Reading a nanobody interface on PtsN, one mutation at a time

The target is the putative PTS IIA-like nitrogen-regulatory protein PtsN from Leptonema, possibly one domain of it: MNLKDIIPADRIFHYSESPADKYALLEDLMDRTLAGTAFVNKREKILEALLDRERSMSTGIGSGIAIPHCSTQHIEGMLASIAILNEKLPFEAVDDRPVGIVVLLLLSRNDFDRHIKTLAAIARAFNQENLRDAVAATTTADEVVALFEKLG

The binder is a nanobody of 124 residues, and this is the sequence it starts from: QVQLQESGGGLVQAGGSLRLSCAASEHNSSIKALGWFRQAPGKEREFVAAIFLSGGRTYYADSVKGRFTISRDNAKRTQYLQMSSLKPEDTAVYYCAASLFYLFPGYEDFYDYWGQGTQVTVSS

The two are predicted to dock like this:
């Protein structure tokens, strides 16, 4: 699995200023991810599933990374995006550190086992300190894609 | 490379108690969570319990809540599963596991290191 095949350049977003909190960020990032897809007509249902998942247990996995996600009948396949925050946000992460890299996954309920493996692979990729540091230093989506090709 | 080794399995009568231990071969500061899974004959491996190293939060499968307790001795790099009020349904090979990240404590795909397993048999 290569991250560039999962997170295309048009789903890589650099945030100069962060939204007010993690929930505002998740809503904004989800809306950017759904833009231009047929799934926008299910926006409220998808948002509810995403926020409910985050409320049940923080997806801040430590080291400045969060991987918010949801499994829903309102998505076909998988949509992934990444937010790179100039201003880190509190995320109630397991190590109590603020988050600067947020990888969003919106997953179809229909192929649960495959999507869980993809989620695990993304978490493992971002366990690499050199990838985290390199991504955090980028300013353009093309730089991130190049890093995914080299390191992902 | 962390190697995990379980011990403490054996035969116990229903209603009894047993403590499993899992020792790590070396320190790994990247480990985020420790867990226990079990596999009964003819069944898929299932989640039992997990403990997160940051903050010490614990999670349990519904089938073992109130009977099993996971804990860790950081100085000894050893985790424990205290099992009480054992039932014949608890008969299984028990595996300890360690994860470099934390999202779904109940899914084995999120665990990177696994022990070889220890047999627990609960007789009626």
């Amino acid at each position: 699995m290569n991250l560039k095949d999962i997170i295309p350049a048009d789903r890589i977003f650099h945030y100069s200023e962060s939204p007010a909190d993690k929930y505002a960020l998740l809503e904004d990032l989800m809306d950017r991810t759904l833009a231009g897809t047929a799934f926008v007509n299910k926006r409220e249902k998808i948002l509810e599933a995403l926020l409910d998942r985050e409320r049940s247990m923080s997806t801040g996995i430590g080291s400045g990374i969060a991987i918010p996600h949801c499994s829903t009948q309102h998505i076909e396949g998988m949509l992934a995006s990444i937010a790179i925050l100039n201003e880190k946000l509190p995320f109630e992460a397991v190590d109590d550190r603020p988050v600067g890299i947020v990888v969003l996954l919106l997953l179809s309920r229909n192929d649960f086992d495959r999507h869980i493996k993809t989620l695990a692979a993304i978490a493992r990729a971002f366990n690499q300190e050199n990838l985290r540091d390199a991504v955090a230093a980028t300013t353009t989506a093309d730089e991130v894609v190049a890093l995914f090709e080299k390191l992902g | 490379q962390v190697q995990l080794q379980e011990s403490g399995g054996g035969l116990v009568q229903a209603g009894g108690s047993l403590r499993l231990s899992c020792a790590a071969s070396e320190h790994n500061s990247s480990i985020k969570a420790l867990g226990w899974f079990r596999q009964a004959p003819g069944k898929e491996r299932e989640f039992v319990a997990a403990i997160f190293l940051s903050g010490g939060r614990t999670y349990y499968a519904d089938s073992v809540k109130g009977r099993f307790t996971i804990s860790r001795d950081n100085a000894k790099r050893t985790q424990y599963l205290q099992m009480s009020s054992l039932k014949p349904e608890d008969t299984a090979v028990y595996y300890c596991a360690a994860s470099l990240f934390y999202l779904f404590p109940g899914y084995e795909d999120f665990y990177d290191y696994w022990g070889q397993g220890t047999q627990v048999t609960v007789s009626s």

Residues are counted straight along each chain, so binder numbers do not follow an antibody numbering scheme. All the structures and binding outcomes discussed here are computed predictions; nobody has measured any of them.

Look first at the site on the target. One side is helical, with F112, I116, L119, A120 and A123 offering greasy surface and K117 and R124 offering positive charge. Facing the binder alongside them are the loop residues M57, S58, T59, G60 and I61, then I67, V94 and D96, with R53 and S56 on a helix and H69 on a strand. It is a largely nonpolar surface with charged residues set around it.

Now the binder. Most of its modelled contacts come from CDR3. F101 lies against A120, A123 and R124. L103 reaches T59, I61, I67 and L119, and its backbone hydrogen-bonds to R53. F104 meets H69, I116 and L119; Y107 meets F112 and I116; F110 meets I116, L119 and A120. Y102 touches M57 and V94, and P105 also touches M57. D109 pairs with K117 and D112 with R124, both as salt bridges, and the backbone of D109 hydrogen-bonds to R124. CDR2 adds S54 at V94 and Y59 at M57. In each trial, one or more mutations go into the best design so far, which we call the parent sequence.

Begin in CDR2, at the edge of the site. Explain what S54Y does to the binding of the binder.
Result: It is predicted to leave binding about unchanged, so the parent sequence stays as it is. In the parent, the S54 side chain hydrogen-bonds to the backbone of V94 and rests against that residue. Y54 keeps the V94 contact, adds D96, and exchanges the old hydrogen bond for one to D96. One polar contact replaces another, which may be why the two come out level.

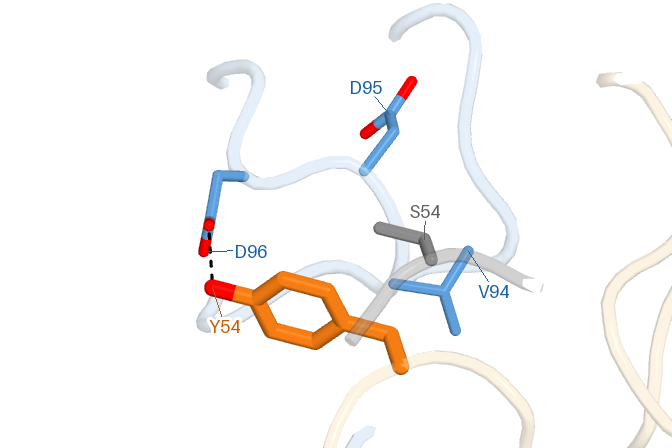
Close-up of S54Y, with the old side chain in gray, the new one in orange and target residues V94, D95 and D96 in blue. In every panel, a dashed line is a polar contact in that particular model; the text counts only contacts that most of the models share.

Stay in CDR2 and take away a single hydroxyl. Can you tell me, please, whether binding to the target gets worse or better with the Y59F variant?
Result: Most likely neither; the prediction puts it level with the parent sequence, which is kept. Y59 lies against the target's M57, while F59 only grazes it. Elsewhere S54 loses its hydrogen bond to V94, and the backbone of L103 loses its bond to R53. F101 trades A120 for N127. Since the score of these changes is no net effect, the Y59 hydroxyl probably contributes little here.

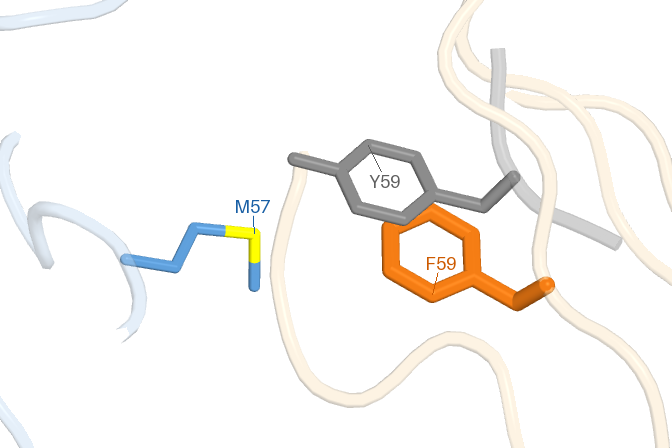
Close-up of Y59F, showing the old and new side chains beside target residue M57.

Move to CDR3, where Y107 sits against F112 and I116 on the target's helices. Is Y107A likely to be harmful to binding?
Result: Yes, likely harmful; the variant is predicted to bind less well, and the parent sequence is retained. The tyrosine ring covers two nonpolar target residues. Alanine has no ring, and the model does not place A107 confidently against anything. The likely reason is simple loss of nonpolar contact.

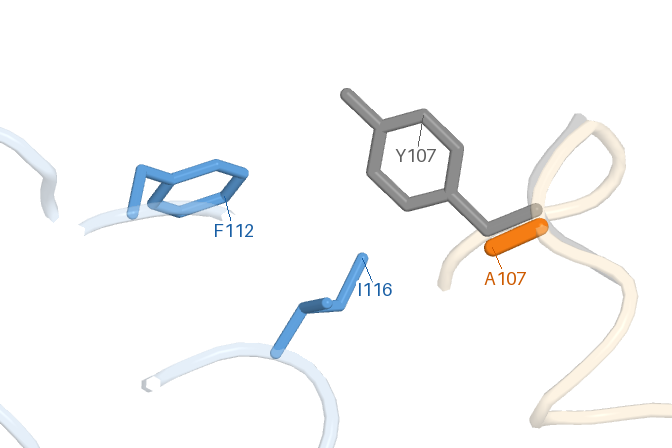
Close-up of Y107A, showing the old and new side chains beside target residues F112 and I116.

Next, three mutations arrive together: A33T in CDR1, with F52L and S54Y in CDR2. Any binding penalty from A33T/F52L/S54Y?
Result: None; it's a predicted bonus, and the triple variant becomes the new parent sequence. The contacts do not explain why. T33 touches nothing steadily, just as A33 did; L52 only brushes M57; and Y54 now has no lasting contact. F101 gains I61 and N127 but loses A120. The backbone of Y111 gains a hydrogen bond to R124, while that of L103 loses its bond to R53, and Y59 leaves M57. S54Y alone was predicted neutral, but the trial cannot say which mutation, or which combination, brings the gain.

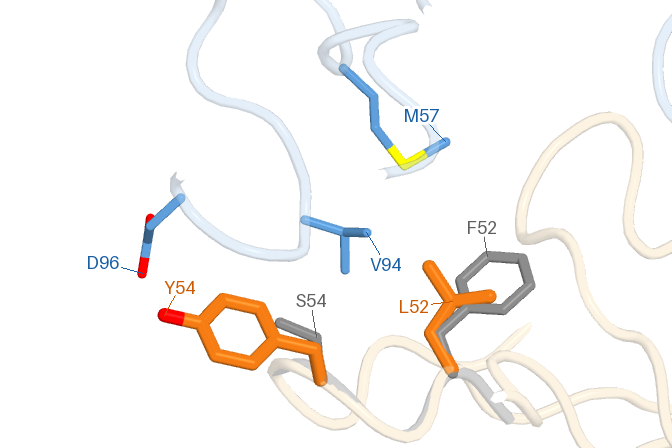
Close-up of S54Y and F52L, with the old binder laid onto the new pose, near target residues M57, V94 and D96.

Y102, in CDR3, now touches only V94. Does the Y102H variant weaken or strengthen the association of the binder with the target?
Result: It strengthens it, by a large predicted margin, and H102 is carried forward in the new parent sequence. Histidine is smaller than tyrosine, yet here it makes more contacts: M57, I61 and V94, plus a hydrogen bond from its side chain to the backbone of S58. A plausible reading is that histidine suits this loop because it offers both a flat ring for the nonpolar residues and a polar group for the backbone.

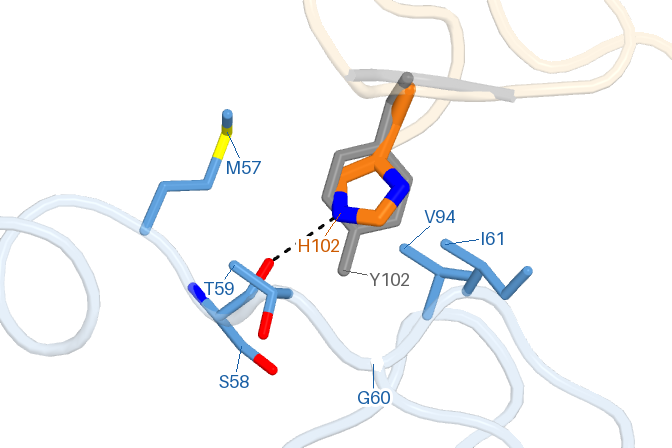
Close-up of Y102H, showing the old and new side chains among target residues M57, S58, T59, G60, I61 and V94.

D109 forms a salt bridge with the target's K117, and its backbone hydrogen-bonds to R124. What if the acid gets one carbon longer? Rank D109E against the parent sequence: which binds the target more strongly?
Result: Neither; they look equivalent in the prediction, and D109 stays. E109 keeps the backbone bond to R124 but gives up the salt bridge with K117, lying against I116 instead. The new nonpolar contact may make up for the lost ion pair.

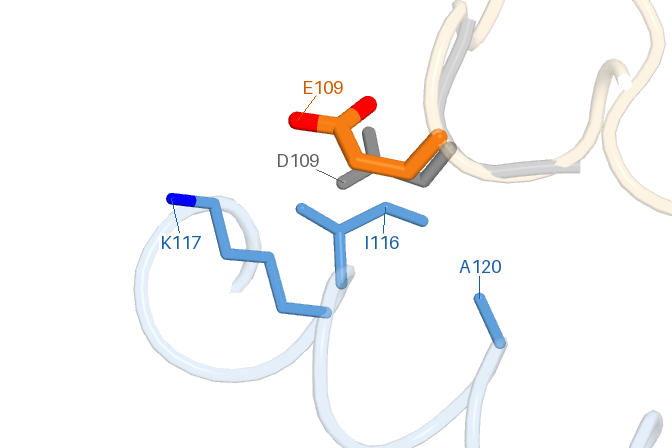
Close-up of D109E, showing the old and new side chains beside target residues I116, K117 and A120.

F104 now sits among H69, F112, I116 and L119. Explain what F104L does to the binding of the binder.
Result: It is expected to leave binding about unchanged, and the parent sequence keeps F104. L104 holds on to L119 alone among those four. Around it, R57 settles against M57 and D109 against I116, which may compensate. Either way, an aromatic ring does not appear to be essential at 104.

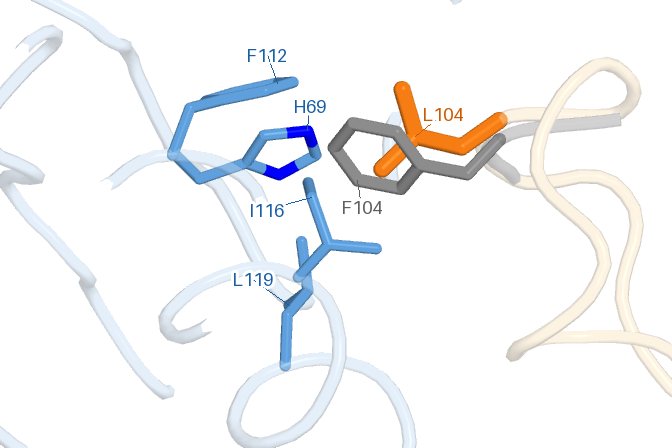
Close-up of F104L, showing the old and new side chains among target residues H69, F112, I116 and L119.

Three mutations again: R57D in CDR2, with L103D and F110Y in CDR3. Can you tell me, please, whether binding to the target gets worse or better with the R57D/L103D/F110Y variant?
Result: Worse, most likely, and by a large margin; the parent sequence is unchanged. R57 had only grazed S56 and M57, but L103 lay against T59 and I61, and F110 against I116, L119 and A120. None of the three new residues is placed with confidence. A charged aspartate in place of L103 is a poor match for nonpolar surroundings and may well contribute, though the trial cannot divide the blame.

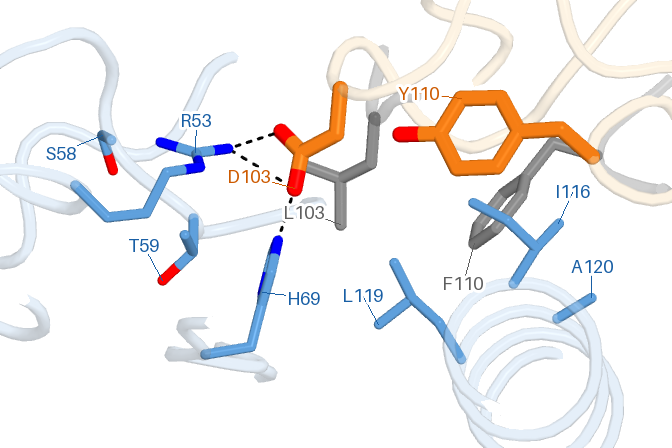
Close-up of L103D and F110Y, showing old and new side chains among target residues R53, S58, T59, H69, I116, L119 and A120.

Return to position 104, this time with a larger aromatic. Is F104W likely to be harmful to binding?
Result: Yes, likely harmful, according to the prediction, so F104 remains. W104 gains a hydrogen bond to H69 and still touches H69 and L119, but it loses F112 and I116. Those losses cannot be the whole story, because F104L lost them too and came out level. The sheer size of tryptophan is a possible cause.

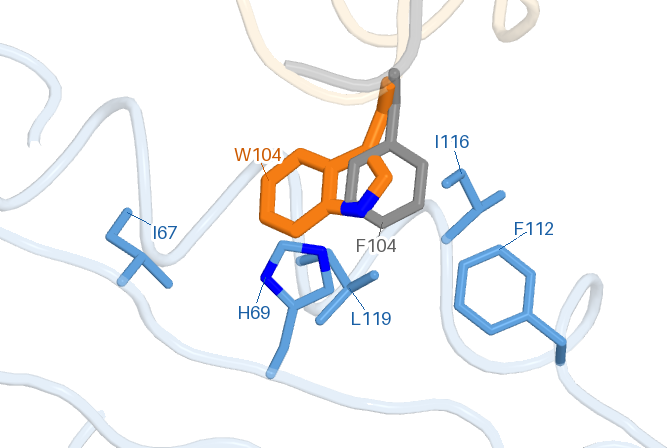
Close-up of F104W, showing the old and new side chains among target residues I67, H69, F112, I116 and L119.

Now R57K and Y59P in CDR2 combine with L103F in CDR3. Any binding penalty from R57K/Y59P/L103F?
Result: Yes, a large predicted penalty, and the parent sequence stands. K57 and P59 make no steady contact, though R57 and Y59 had only brushed the target beforehand. F103 keeps I61 but swaps T59 for H69. The contacts alone hardly account for so large a drop. Proline, which restricts the backbone, might disturb CDR2, but no single mutation can be held responsible.

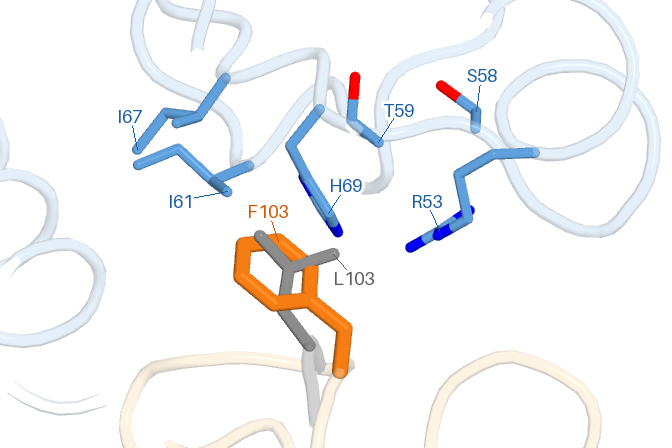
Close-up of L103F, showing the old and new side chains among target residues R53, S58, T59, I61, I67 and H69.

Recall Y107 against F112 and I116. Does the Y107D variant weaken or strengthen the association of the binder with the target?
Result: It weakens it, with a large predicted loss, and Y107 is kept. D107 still touches I116 but no longer F112. Here the ring gives way to a small, negatively charged group, which is likely to sit poorly against nonpolar side chains.

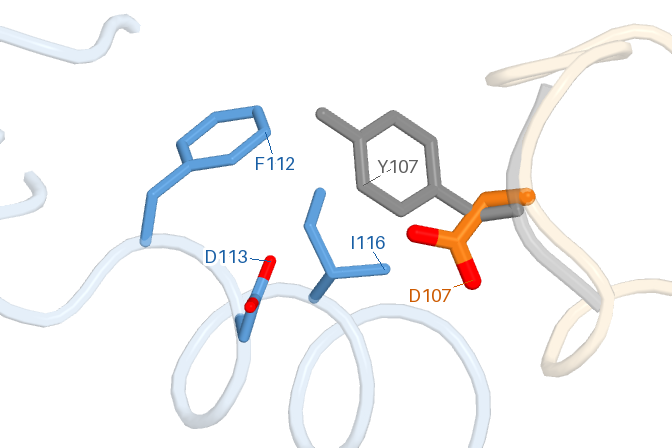
Close-up of Y107D, showing the old and new side chains beside target residues F112, D113 and I116.

R57 has been changed twice in company; now it changes alone. Rank R57S against the parent sequence: which binds the target more strongly?
Result: Neither; the prediction has them equivalent, and R57 stays. The arginine only skims S56 and M57, and S57 makes no steady contact at all. With so little to lose, a neutral outcome is unsurprising.

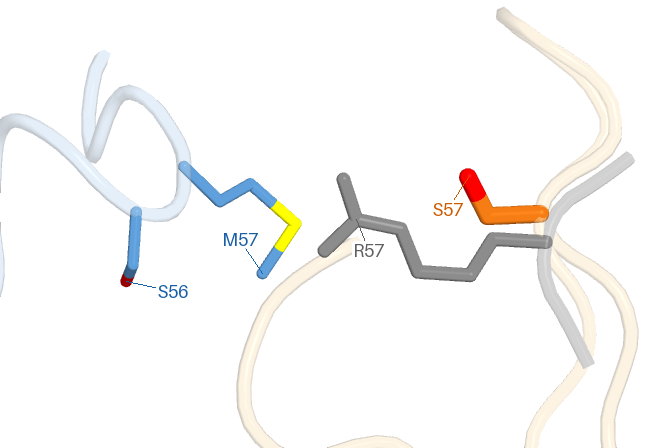
Close-up of R57S, showing the old and new side chains beside target residues S56 and M57.

F110 fits against I116, L119 and A120 on the helix. Explain what F110H does to the binding of the binder.
Result: It impairs binding, by a large predicted margin, and the parent sequence keeps F110. H110 hydrogen-bonds through its side chain to the backbone of I116 and still touches A120, but the contact with L119 goes. Nearby, D109 loses its salt bridge with K117 and F104 loses F112. The more polar histidine probably suits this greasy spot less well than phenylalanine, and its new hydrogen bond does not make up for that.

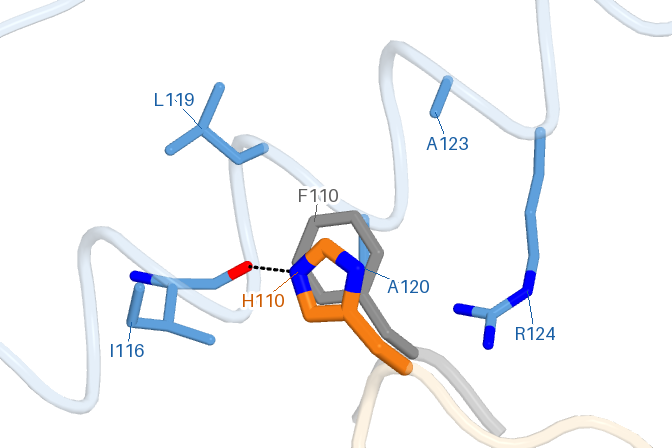
Close-up of F110H, showing the old and new side chains among target residues I116, L119, A120, A123 and R124.

Position 104 once more, now with a negative charge. Can you tell me, please, whether binding to the target gets worse or better with the F104E variant?
Result: Better, most likely, and E104 enters the new parent sequence. F104 had touched H69, F112, I116 and L119. E104 keeps I116, forms a salt bridge with R53 and hydrogen-bonds to H69. Also, R57 now hydrogen-bonds to the backbone of S56, L103 reaches I67, and D109 meets I116. The probable reason is charge: a negative side chain finds the positive R53 within reach.

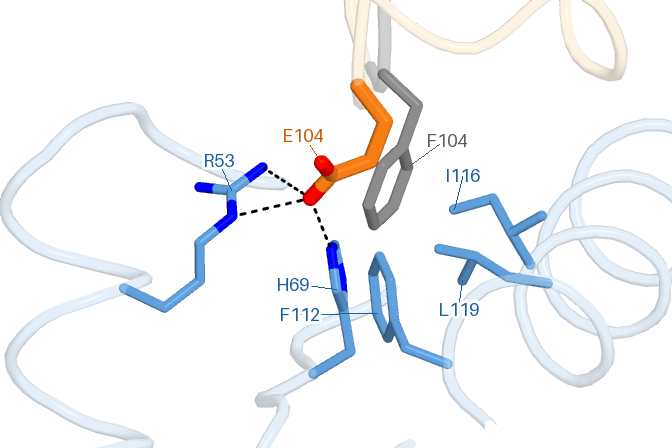
Close-up of F104E, showing the old and new side chains among target residues R53, H69, F112, I116 and L119.

Y111 only just touches the target's R124. Is Y111D likely to be harmful to binding?
Result: Yes, likely harmful, with a large predicted loss, so Y111 stays. This one is puzzling: an acid near an arginine might have been expected to help, yet D111 is not placed with confidence. The slight contact made by Y111 does not explain the size of the loss.

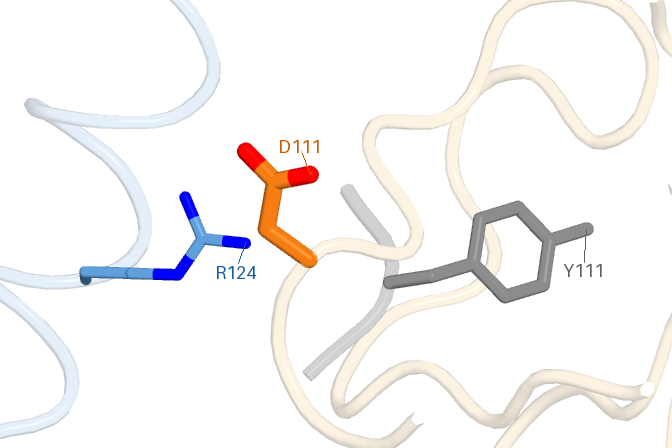
Close-up of Y111D, with the variant laid onto the earlier design's pose, beside target residue R124.

Finally for Y107, a side chain that is greasy but not aromatic. Any binding penalty from Y107I?
Result: Yes, a predicted penalty, and Y107 is retained. I107 keeps I116 but loses F112. The backbone of L103 gains a hydrogen bond to R53, while D109 leaves I116. Nonpolar character alone seems not to be enough here; the ring's reach to F112 probably matters.

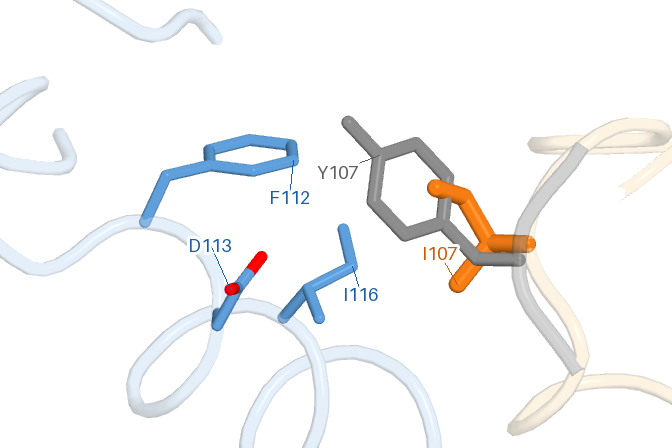
Close-up of Y107I, showing the old and new side chains beside target residues F112, D113 and I116.

That was the last trial. The overall best is the parent sequence that came out of F104E. It carries A33T, F52L, S54Y, Y102H and F104E, and is predicted to bind far more strongly than the starting design: QVQLQESGGGLVQAGGSLRLSCAASEHNSSIKTLGWFRQAPGKEREFVAAILLYGGRTYYADSVKGRFTISRDNAKRTQYLQMSSLKPEDTAVYYCAASLFHLEPGYEDFYDYWGQGTQVTVSS

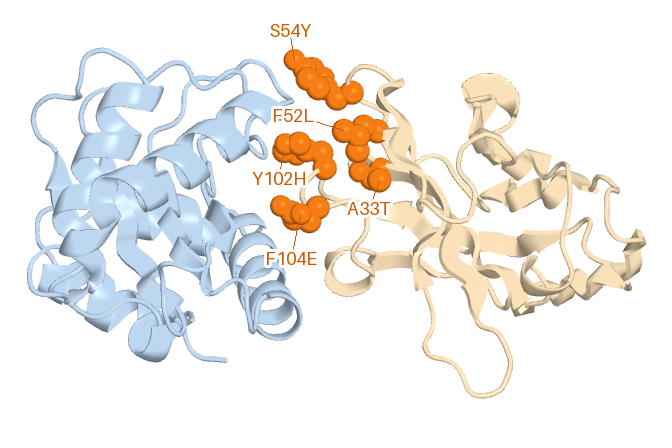
The whole final complex, with the target in pale blue, the binder in pale orange and the side chains that differ from the start as orange spheres.

So what does this target want from a binder? The predictions favor a CDR3 that carries most of the interface. At 107, they favor tyrosine, facing F112 and I116: alanine, isoleucine and aspartate all lose, and aspartate loses heavily. At 110, they favor phenylalanine against I116, L119 and A120, with histidine a poor substitute. At 102, histidine is strongly favored, touching M57, I61 and V94 and bonding to the backbone of S58.

Position 104 rewards an acid that can reach R53 and H69. Phenylalanine and leucine are about equal there, and tryptophan is best avoided. At 109, aspartate and glutamate look interchangeable, so the salt bridge with K117 seems helpful at most, not indispensable. Keep Y111 too, even though the contacts do not say why aspartate fails there.

Some advice must stay tentative. Leucine at 103 sits well against T59, I61 and I67, but aspartate and phenylalanine were tried there only alongside other mutations. Proline at 59 is suspect for the same reason, whereas phenylalanine there is neutral. Serine at 57 was neutral, though before R57 gained its bond to S56. The gain from A33T/F52L/S54Y belongs to the set. F101 and D112, against A123 and R124, look useful in the model but were never varied.

The general lesson is to match each part of the surface: rings where the helices are greasy, an acid where R53 waits, and a small polar ring at the loop around S58. A new hydrogen bond is not enough by itself, as F104W and F110H both show in these predictions.